# A nanobody against Immunity protein 30

The target is Immunity protein 30 from Pseudomonadota.

Target sequence: MNRIDLINQLAAISQSDDIIELTAALIDSLSSSSPGVEMLDPILRFMESHPDWDFGLPGPLVHFVEKFYRRGYEEELLKSVQRRPTAHTAWMLNRIINGEKDAITKAKLIGVMQNASQNPSIDSATLERINHFLSLHQQ

Starting nanobody, numbered sequentially along the chain: QVQLVESGGGLVQAEGSLRLSCLVSGDTSLVILMGWYRQAPGKQREFVARITGTGKISYADSVRGRFTISKDNSKKTLYLQMGSLQPEDTAVYYCRLFALANYWGQGTQVTVSS

Computed backbone of the complex, before any changes:
């Protein structure tokens, strides 16, 4: 499976479908082809374009992307949040912040979340979630 | 280009059986799943059964234990064996293939009389 095939398969999912089961089947297929980090961007962009869809808690897409922790995942997630945050990607960033032990890096990641709250495309549900996470990180 | 043609529908008495077939033509590379869905008059289309490209099978709770999905790759055919049919199973049954795009057949009518 190449990057273009993944983009087309994701685009064929509709809101009326069982999103979690279809994305699970898609991720099963993708995982069987030994995918590299280049597959994260299309998945993150798909989530960005559907901020009101429920991809699970955390769900197949998030689980797959997070397998690349310390192998390029963090960089791709930050790019996604900066383009357009969603409730799922803000939650994923919050998980990285919660696990970060370096105070300087943690402060930078919190700054990314603060900037995301000012994104002109942000929806109200995502903003509410970001404000909740930011309140948890206050001194 | 992919085309799906369902067959095997018809009228059957309650507790009866039917076998639906879905013939697939065209390019079937990168299949993510194949499945059966149904739509009763005035209702939304609902999931019945699916088989993934990796072979994982799933059923709706309402049909589990009564229906069996299978495929024959050499004949490019998806099957739905329906047993213990009830009037509530009356619907148009649609074949679905999800690959590089989402494909649907035109449907086959199943009518279960009491």
């Amino acid at each position: 499976m190449n990057r273009i095939d993944l983009i087309n398969q994701l685009a064929a999912i509709s809101q009326s479908d069982d999103i979690i089961e279809l994305t699970a089947a898609l991720i099963d297929s993708l995982s069987s082809s030994s995918p590299g980090v280049e597959m994260l961007d299309p998945i993150l962009r798909f989530m960005e374009s559907h901020p009101d869809w429920d991809f699970g808690l955390p769900g197949p897409l998030v689980h797959f992307v997070e397998k690349f922790y310390r192998r390029g995942y963090e960089e791709e997630l930050l790019k996604s949040v900066q383009r357009r945050p969603t409730a799922h990607t803000a939650w994923m960033l919050n998980r990285i912040i919660n696990g970060e032990k370096d105070a300087i890096t943690k402060a930078k990641l919190i700054g990314v979340m603060q900037n995301a709250s000012q994104n002109p495309s942000i929806d109200s549900a995502t903003l509410e979630r970001i404000n909740h996470f930011l309140s948890l990180h206050q001194q | 280009q992919v085309q799906l043609v369902e067959s095997g529908g018809g009228l059957v008495q309650a507790e009866g059986s039917l076998r639906l077939s879905c013939l697939v033509s065209g390019d079937t590379s990168l299949v993510i799943l194949m499945g059966w869905y149904r739509q009763a008059p005035g209702k939304q289309r609902e999931f019945v059964a699916r088989i993934t490209g990796t072979g994982k099978i799933s059923y709706a709770d309402s049909v589990r234990g009564r229906f069996t999905i299978s495929k024959d790759n050499s004949k490019k055919t998806l099957y739905l064996q329906m047993g213990s049919l009830q009037p509530e199973d009356t619907a148009v049954y649609y074949c679905r293939l999800f690959a590089l795009a989402n494909y649907w057949g035109q449907g086959t009518q199943v009518t279960v009389s009491s």

All structures and binding effects described here are computed predictions, and none has been measured.

## CDR3 and the binder's position 33

The first variant combines Ser58Asp in CDR2 with Ala101Gly and Asn102Asp in CDR3. The binder's Ser58 has no lasting contact with the target, while Ala101 and Asn102 only graze the target's Ala12. The variant is expected to be a stronger binder and becomes the running best. The new residues make no more contact than the old ones, but the binder's Lys56 now packs against the target's Asp28 and forms a salt bridge with it. The benefit may be indirect, and no single change can be credited.

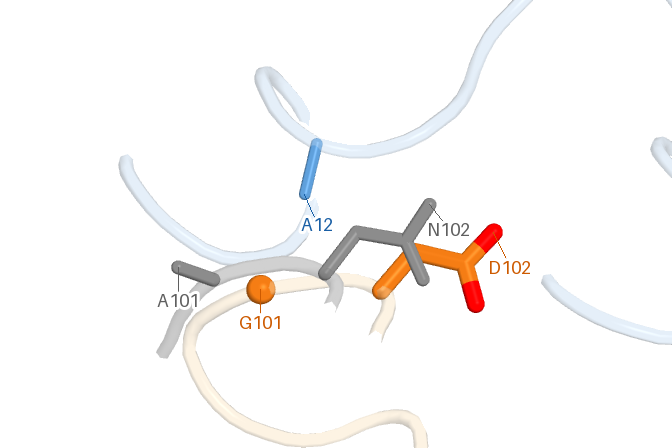
Asn102Asp and Ala101Gly near the target's Ala12, with old side chains in gray, new ones in orange and target residues in blue. In every panel, a dashed line is a polar contact in that particular model; only those that persist from model to model count as bonds in the text.

Leu33Pro replaces a CDR1 leucine that rests against the target's Glu21 and Ala25. The modelled interface deteriorates sharply, leaving no reliable pose. Proline lacks leucine's reach, restricts the backbone and removes a backbone NH, so it probably costs both packing and local shape.

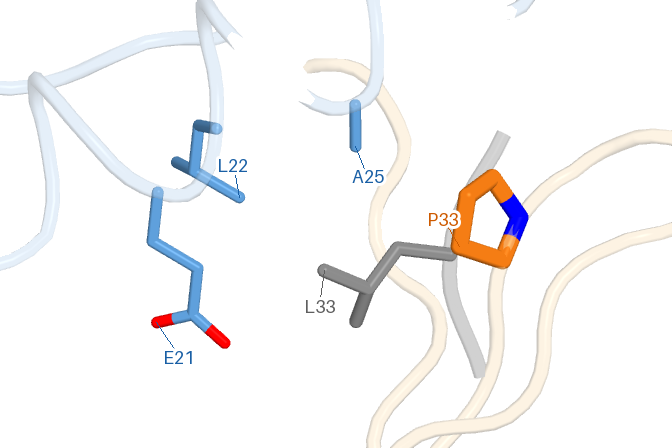
Leu33Pro laid onto the earlier design's pose, beside the target's Glu21, Leu22 and Ala25.

Leu100Val shortens a CDR3 residue that lightly touches the target's Asp5, Asn8, Gln9 and Ala12. The change is predicted to be neutral, and Leu100 stays. Valine brushes only Asn8 and Ala12, suggesting that the leucine contributes little in this pose.

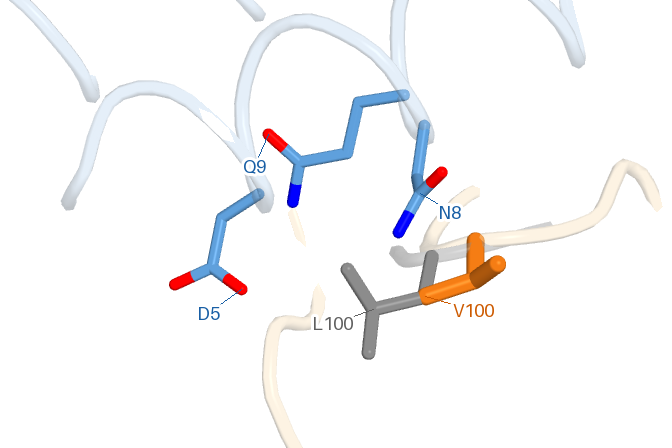
Leu100Val with the target's Asp5, Asn8 and Gln9.

Also in CDR3, Arg96Tyr replaces an arginine that forms a salt bridge with the target's Asp18 and lies against Leu22. This variant is far inferior by the score and cannot be placed on the target with confidence. An uncharged, rigid ring is likely a poor substitute for a long cation beside this acidic patch.

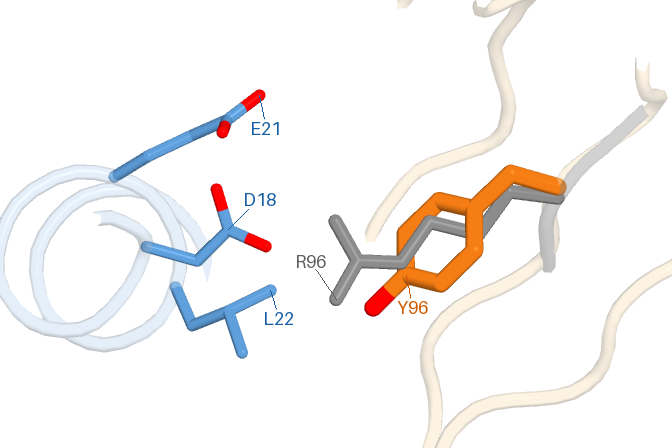
Arg96Tyr superposed on the earlier design's pose, with the target's Asp18, Glu21 and Leu22.

## Position 32, between the target's Gln9 and Leu26

Ile32Trp enlarges a CDR1 residue that sits against the target's Gln9, Ala25 and Leu26. The change is predicted to be strongly deleterious, and no dependable binding mode emerges. The space between these helical residues is probably too tight for an indole ring.

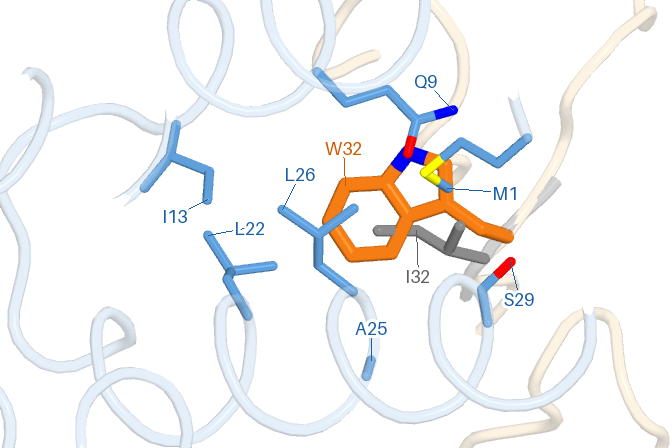
Ile32Trp among target residues including Gln9, Leu22, Ala25 and Leu26.

Ile32Leu is paired with Gly53Ala, so the same isoleucine changes along with a CDR2 glycine that has no steady target contact. The modelled interface improves, and both changes enter the running best. Leu32 keeps Gln9 and Leu26 but gives up Ala25, while Ala53 makes no stable contact. The binder's Leu100 now packs against the target's Asn8 and Gln9 and gains a backbone hydrogen bond to Gln9. Leucine's different branching may let CDR3 settle closer, though this variant cannot separate the two changes.

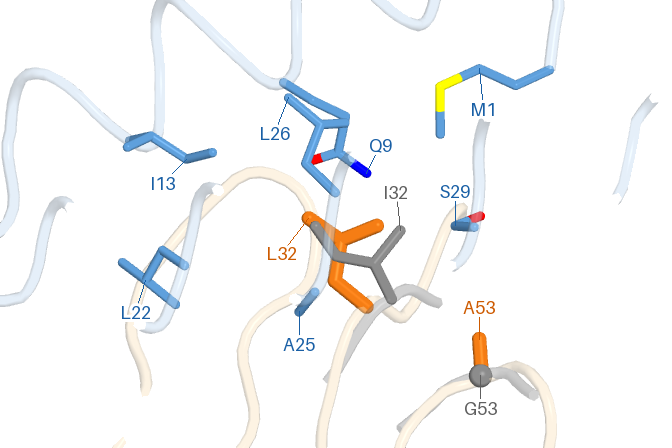
Ile32Leu and Gly53Ala, with target residues including Gln9, Ala25 and Leu26.

Leu32Gln puts a polar amide in place of the leucine lying against the target's Gln9 and Leu26. The result is expected to be a weaker binder, so Leu32 stays. Gln32 keeps that packing and hydrogen-bonds to the target's Gln9 and Ser29, and the binder's Ala99 gains a backbone hydrogen bond to Gln9. However, Leu100 loses its hold on Asn8 and Gln9. The new hydrogen bonds apparently do not repay that loss and the cost of taking an amide out of water.

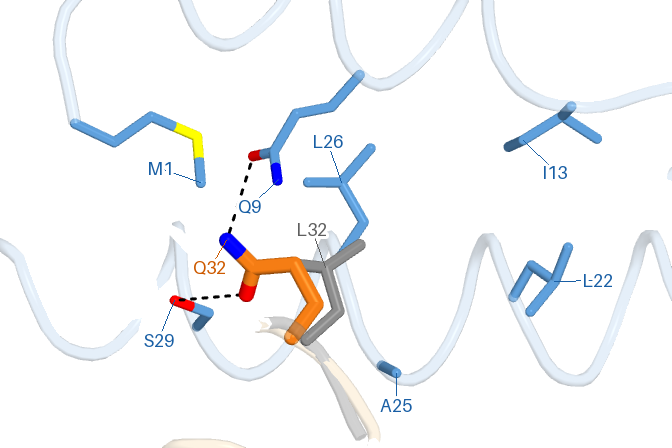
Leu32Gln with target residues including Gln9, Leu26 and Ser29.

## Contacts across the three loops

Lys56Arg, Arg96Ala and Leu100Tyr come together. In the running best, Lys56 only skims the target's Asp28, Arg96 forms salt bridges with Asp18 and Glu21, and Leu100 packs against Asn8 and Gln9 with a backbone hydrogen bond to the latter. The combination is far inferior by the score and has no trustworthy pose. Losing the Arg96 salt bridges is a plausible cause, consistent with Arg96Tyr, but the other changes may contribute.

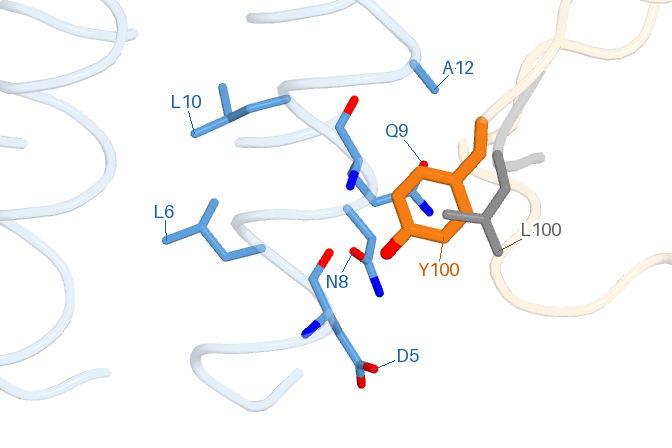
Leu100Tyr placed on the earlier design's pose, near target residues including Asp5, Asn8, Gln9 and Ala12.

The next variant carries Leu30Lys, Leu32Tyr and Asp102Asn. Leu30, in CDR1, leans on the target's Asp5 and makes a backbone hydrogen bond to Gln9, and Leu32 contacts Gln9 and Leu26. Asp102 now hydrogen-bonds to the target's Ser16 and lies near the similarly charged Asp18. A much weaker binder is expected, and its position on the target is uncertain. Tyrosine may crowd position 32 as tryptophan seems to, although its effect is not isolated.

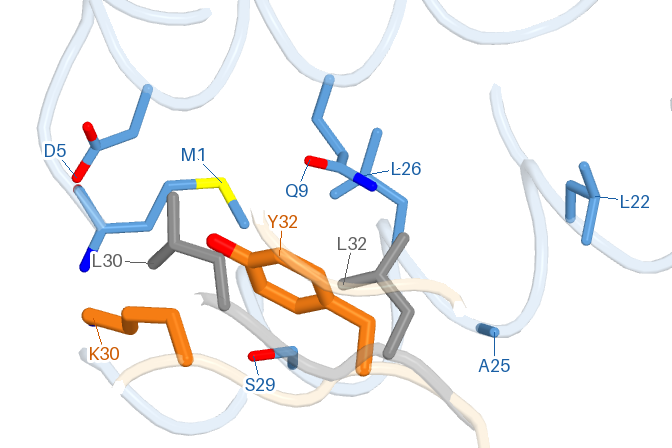
Leu32Tyr and Leu30Lys with target residues including Asp5, Gln9, Ala25 and Leu26.

Leu30Gln, Thr54Ile and Phe98Leu alter one residue in each loop. Leu30 contacts the target's Asp5 and Gln9, Thr54 packs against and hydrogen-bonds to Asp28, and Phe98 covers Ala12, Ile13 and Leu22. The modelled interface deteriorates severely, with no convincing arrangement of the two proteins. Isoleucine lacks the hydroxyl that suits Asp28, and leucine offers less surface than phenylalanine to the nonpolar patch. Either could matter, as could the change at position 30.

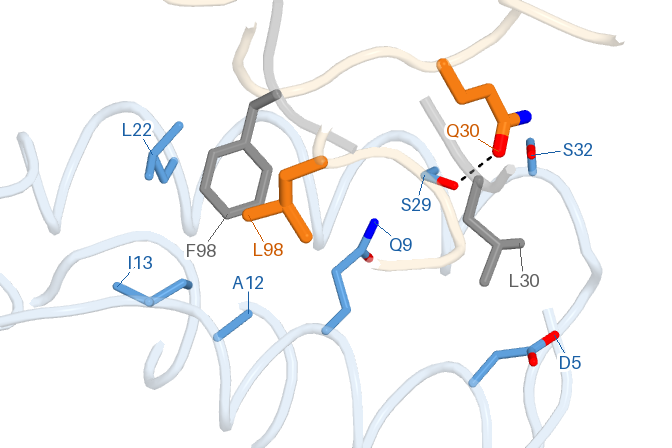
Phe98Leu and Leu30Gln with target residues including Asp5, Gln9, Ala12, Ile13 and Leu22.

## CDR1 facing the target's Asp5 and Glu21

Leu30Lys is now made alone, replacing the leucine beside the target's Asp5. It is predicted to be beneficial and joins the running best. Lys30 forms a salt bridge with Asp5 and keeps the backbone hydrogen bond to Gln9, although the binder's Asp102 loses its hydrogen bond to Ser16. A positive charge likely suits this acidic neighbor better than a hydrocarbon does. The earlier loss with Lys30 therefore probably came from Leu32Tyr, Asp102Asn or both.

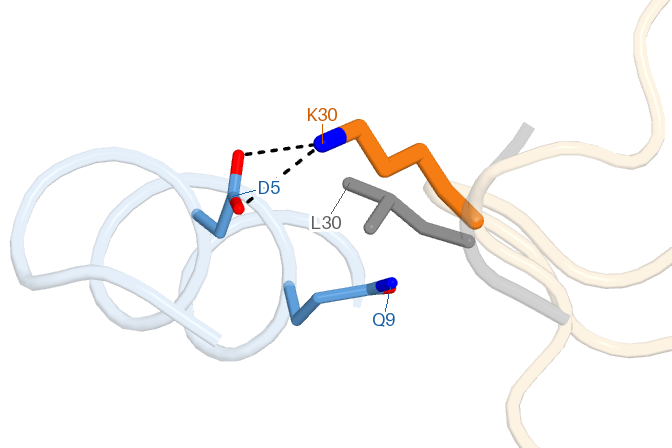
Leu30Lys with the target's Asp5 and Gln9.

Leu33Arg introduces a positive charge where leucine packs against the target's Glu21 and Ala25. By the score it is greatly inferior, and the model finds no credible docking. Despite the nearby glutamate, arginine may be too long and polar for this spot. Together with the proline result, this suggests a need for leucine-like nonpolar packing.

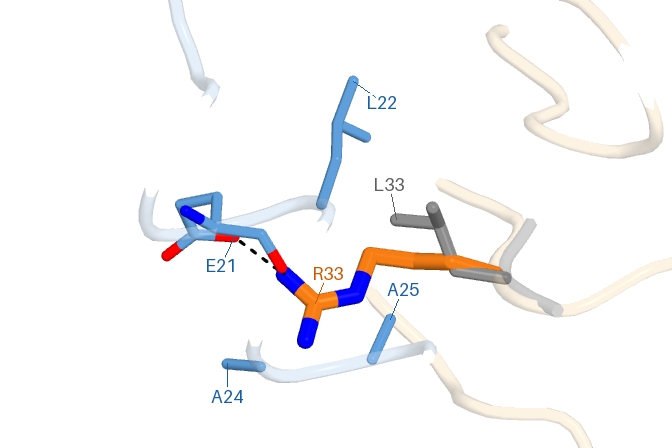
Leu33Arg beside the target's Glu21, Leu22, Ala24 and Ala25.

## The target's Asp28, Leu26 and Asp18

Lys56Arg, on its own, swaps the CDR2 lysine that grazes the target's Asp28. The modelled interface is essentially unchanged, and Lys56 is kept. Arginine's contact with Asp28 is just as faint, so this change is unlikely to explain the earlier loss alongside Arg96Ala and Leu100Tyr.

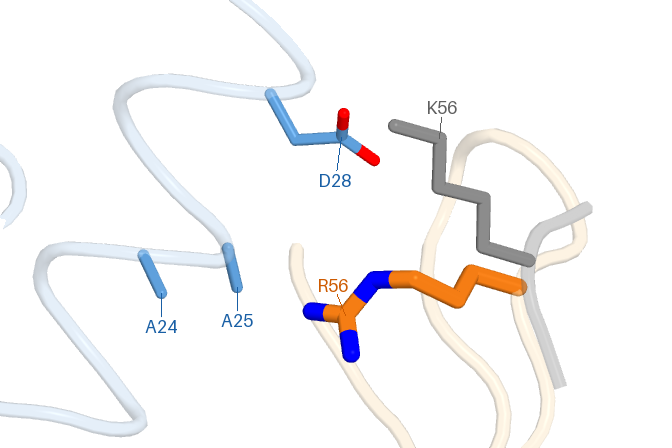
Lys56Arg near the target's Ala24, Ala25 and Asp28.

Leu32Ile restores the starting residue where leucine meets the target's Gln9 and Leu26, with Ala53 still in place. The reversal is predicted to be deleterious and is dropped. Isoleucine regains Ala25, and the binder's Asp102 no longer sits close to the target's Asp18, so the contacts do not explain the loss. The comparison does isolate a preference for leucine, perhaps because branching farther from the backbone fits better.

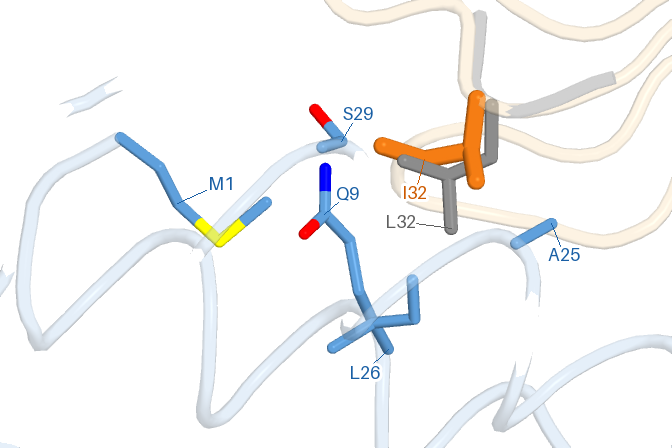
Leu32Ile with the target's Met1, Gln9, Ala25, Leu26 and Ser29.

Lys56Gln removes the charge from the residue at the fringe of the target's Asp28. The variant is about level by the score and is not carried forward. Glutamine also only brushes Asp28, implying that the charge adds little.

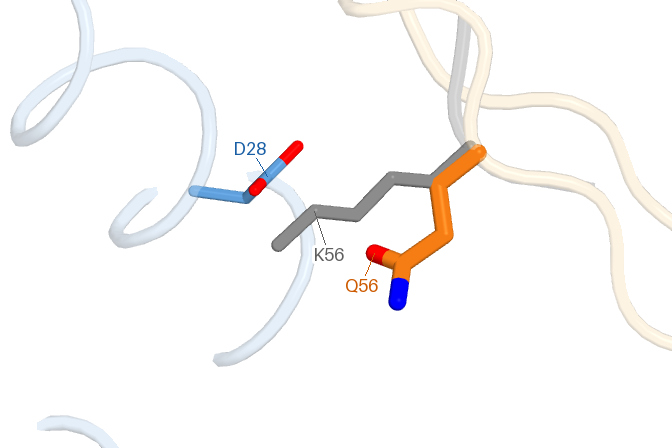
Lys56Gln beside the target's Asp28.

Arg96Lys keeps a positive charge at the position that pairs with the target's Asp18 and Glu21. The variant is expected to be a weaker binder, and Arg96 stays. Lysine holds no steady target contact, the binder's Thr52 loses a hydrogen bond to Asp28, and Asp102 is no longer near Asp18. Charge alone seems insufficient: arginine's longer reach and broad guanidinium group probably let it span both carboxylates.

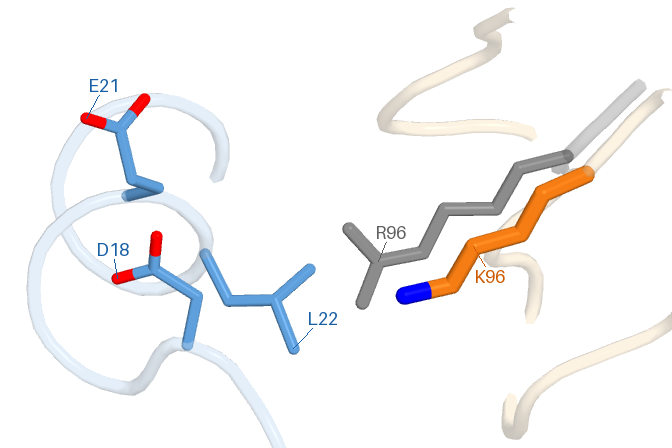
Arg96Lys with the target's Asp18, Glu21 and Leu22.

Lys56Gly removes the side chain that lightly touches the target's Asp28. The effect is predicted to be neutral, and the running best keeps lysine. Glycine has no lasting target contact, so this side chain appears largely dispensable.

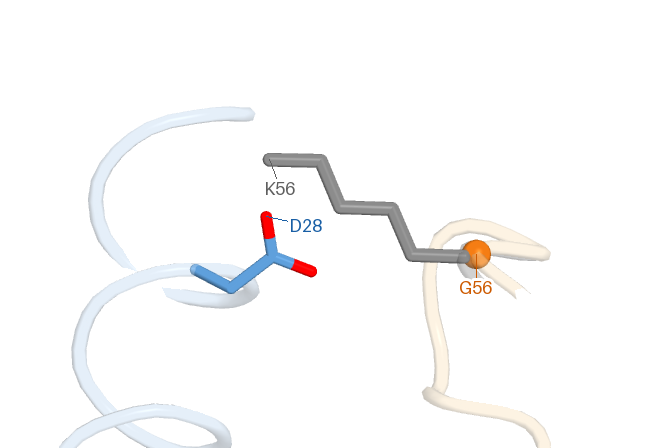
Lys56Gly near the target's Asp28.

## CDR3 against the target's first helix

Leu100Phe places an aromatic ring where leucine packs against the target's Asn8 and Gln9. The modelled interface improves, and this variant becomes the running best. Phe100 preserves those contacts and the backbone hydrogen bond to Gln9, and it also reaches Asp5. The broad ring probably covers more of the helix surface. Tyrosine appeared here only alongside Arg96Ala and Lys56Arg, so that result does not rule out aromatic residues.

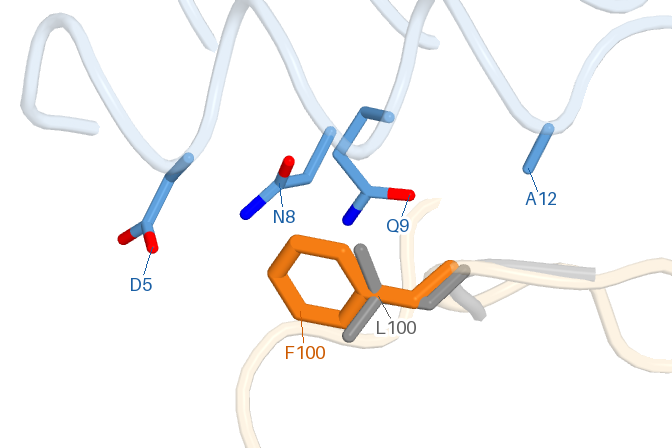
Leu100Phe with the target's Asp5, Asn8, Gln9 and Ala12.

## What the target wants from a binder

The best design overall carries Leu30Lys, Ile32Leu, Gly53Ala, Ser58Asp, Leu100Phe, Ala101Gly and Asn102Asp. It is expected to be a much stronger binder than the starting nanobody, and its interface is modelled with confidence.

Final sequence: QVQLVESGGGLVQAEGSLRLSCLVSGDTSKVLLMGWYRQAPGKQREFVARITATGKIDYADSVRGRFTISKDNSKKTLYLQMGSLQPEDTAVYYCRLFAFGDYWGQGTQVTVSS

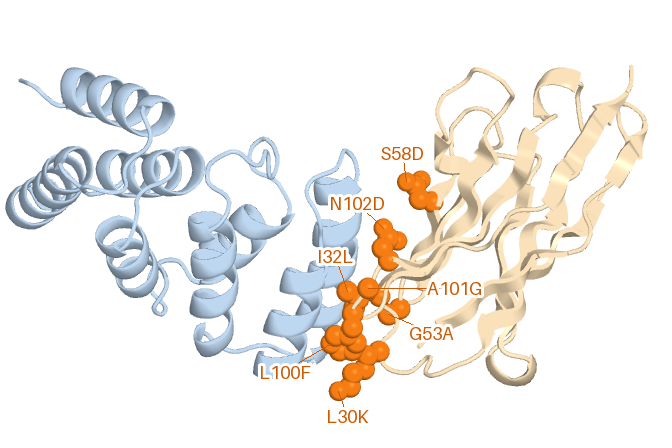
The final complex, with the target in pale blue, the binder in pale orange and side chains that differ from the start as orange spheres.

The predictions favor nonpolar packing on the target's helices, flanked by partners for its acidic residues. For packing, they favor leucine at binder position 32 against Gln9 and Leu26, leucine at 33 against Glu21 and Ala25, and phenylalanine at 100 along Asp5, Asn8 and Gln9. Phe98 covers the target's Ala12, Ile13 and Leu22, though it was never changed alone. The target's Gln9 also forms hydrogen bonds with the binder's backbone at positions 30 and 100.

For the acidic residues, the predictions favor lysine at binder position 30 beside Asp5, and specifically arginine at 96 for Asp18 and Glu21. The binder's Arg50 and framework Tyr37 also engage Glu21, while Thr52 and Thr54 hydrogen-bond to Asp28; their individual contributions are untested. Lys56 forms a salt bridge with Asp28 in the final model, yet arginine, glutamine and glycine scored about the same there. The binder's Asp102 remains near the target's Asp18, a possible repulsion that no variant isolates.

The predictions argue against a bulky aromatic or glutamine at position 32, proline or arginine at 33, and replacing Arg96, even with lysine. An added hydrogen bond or a nominally matching charge appears to help only when the side chain also fits.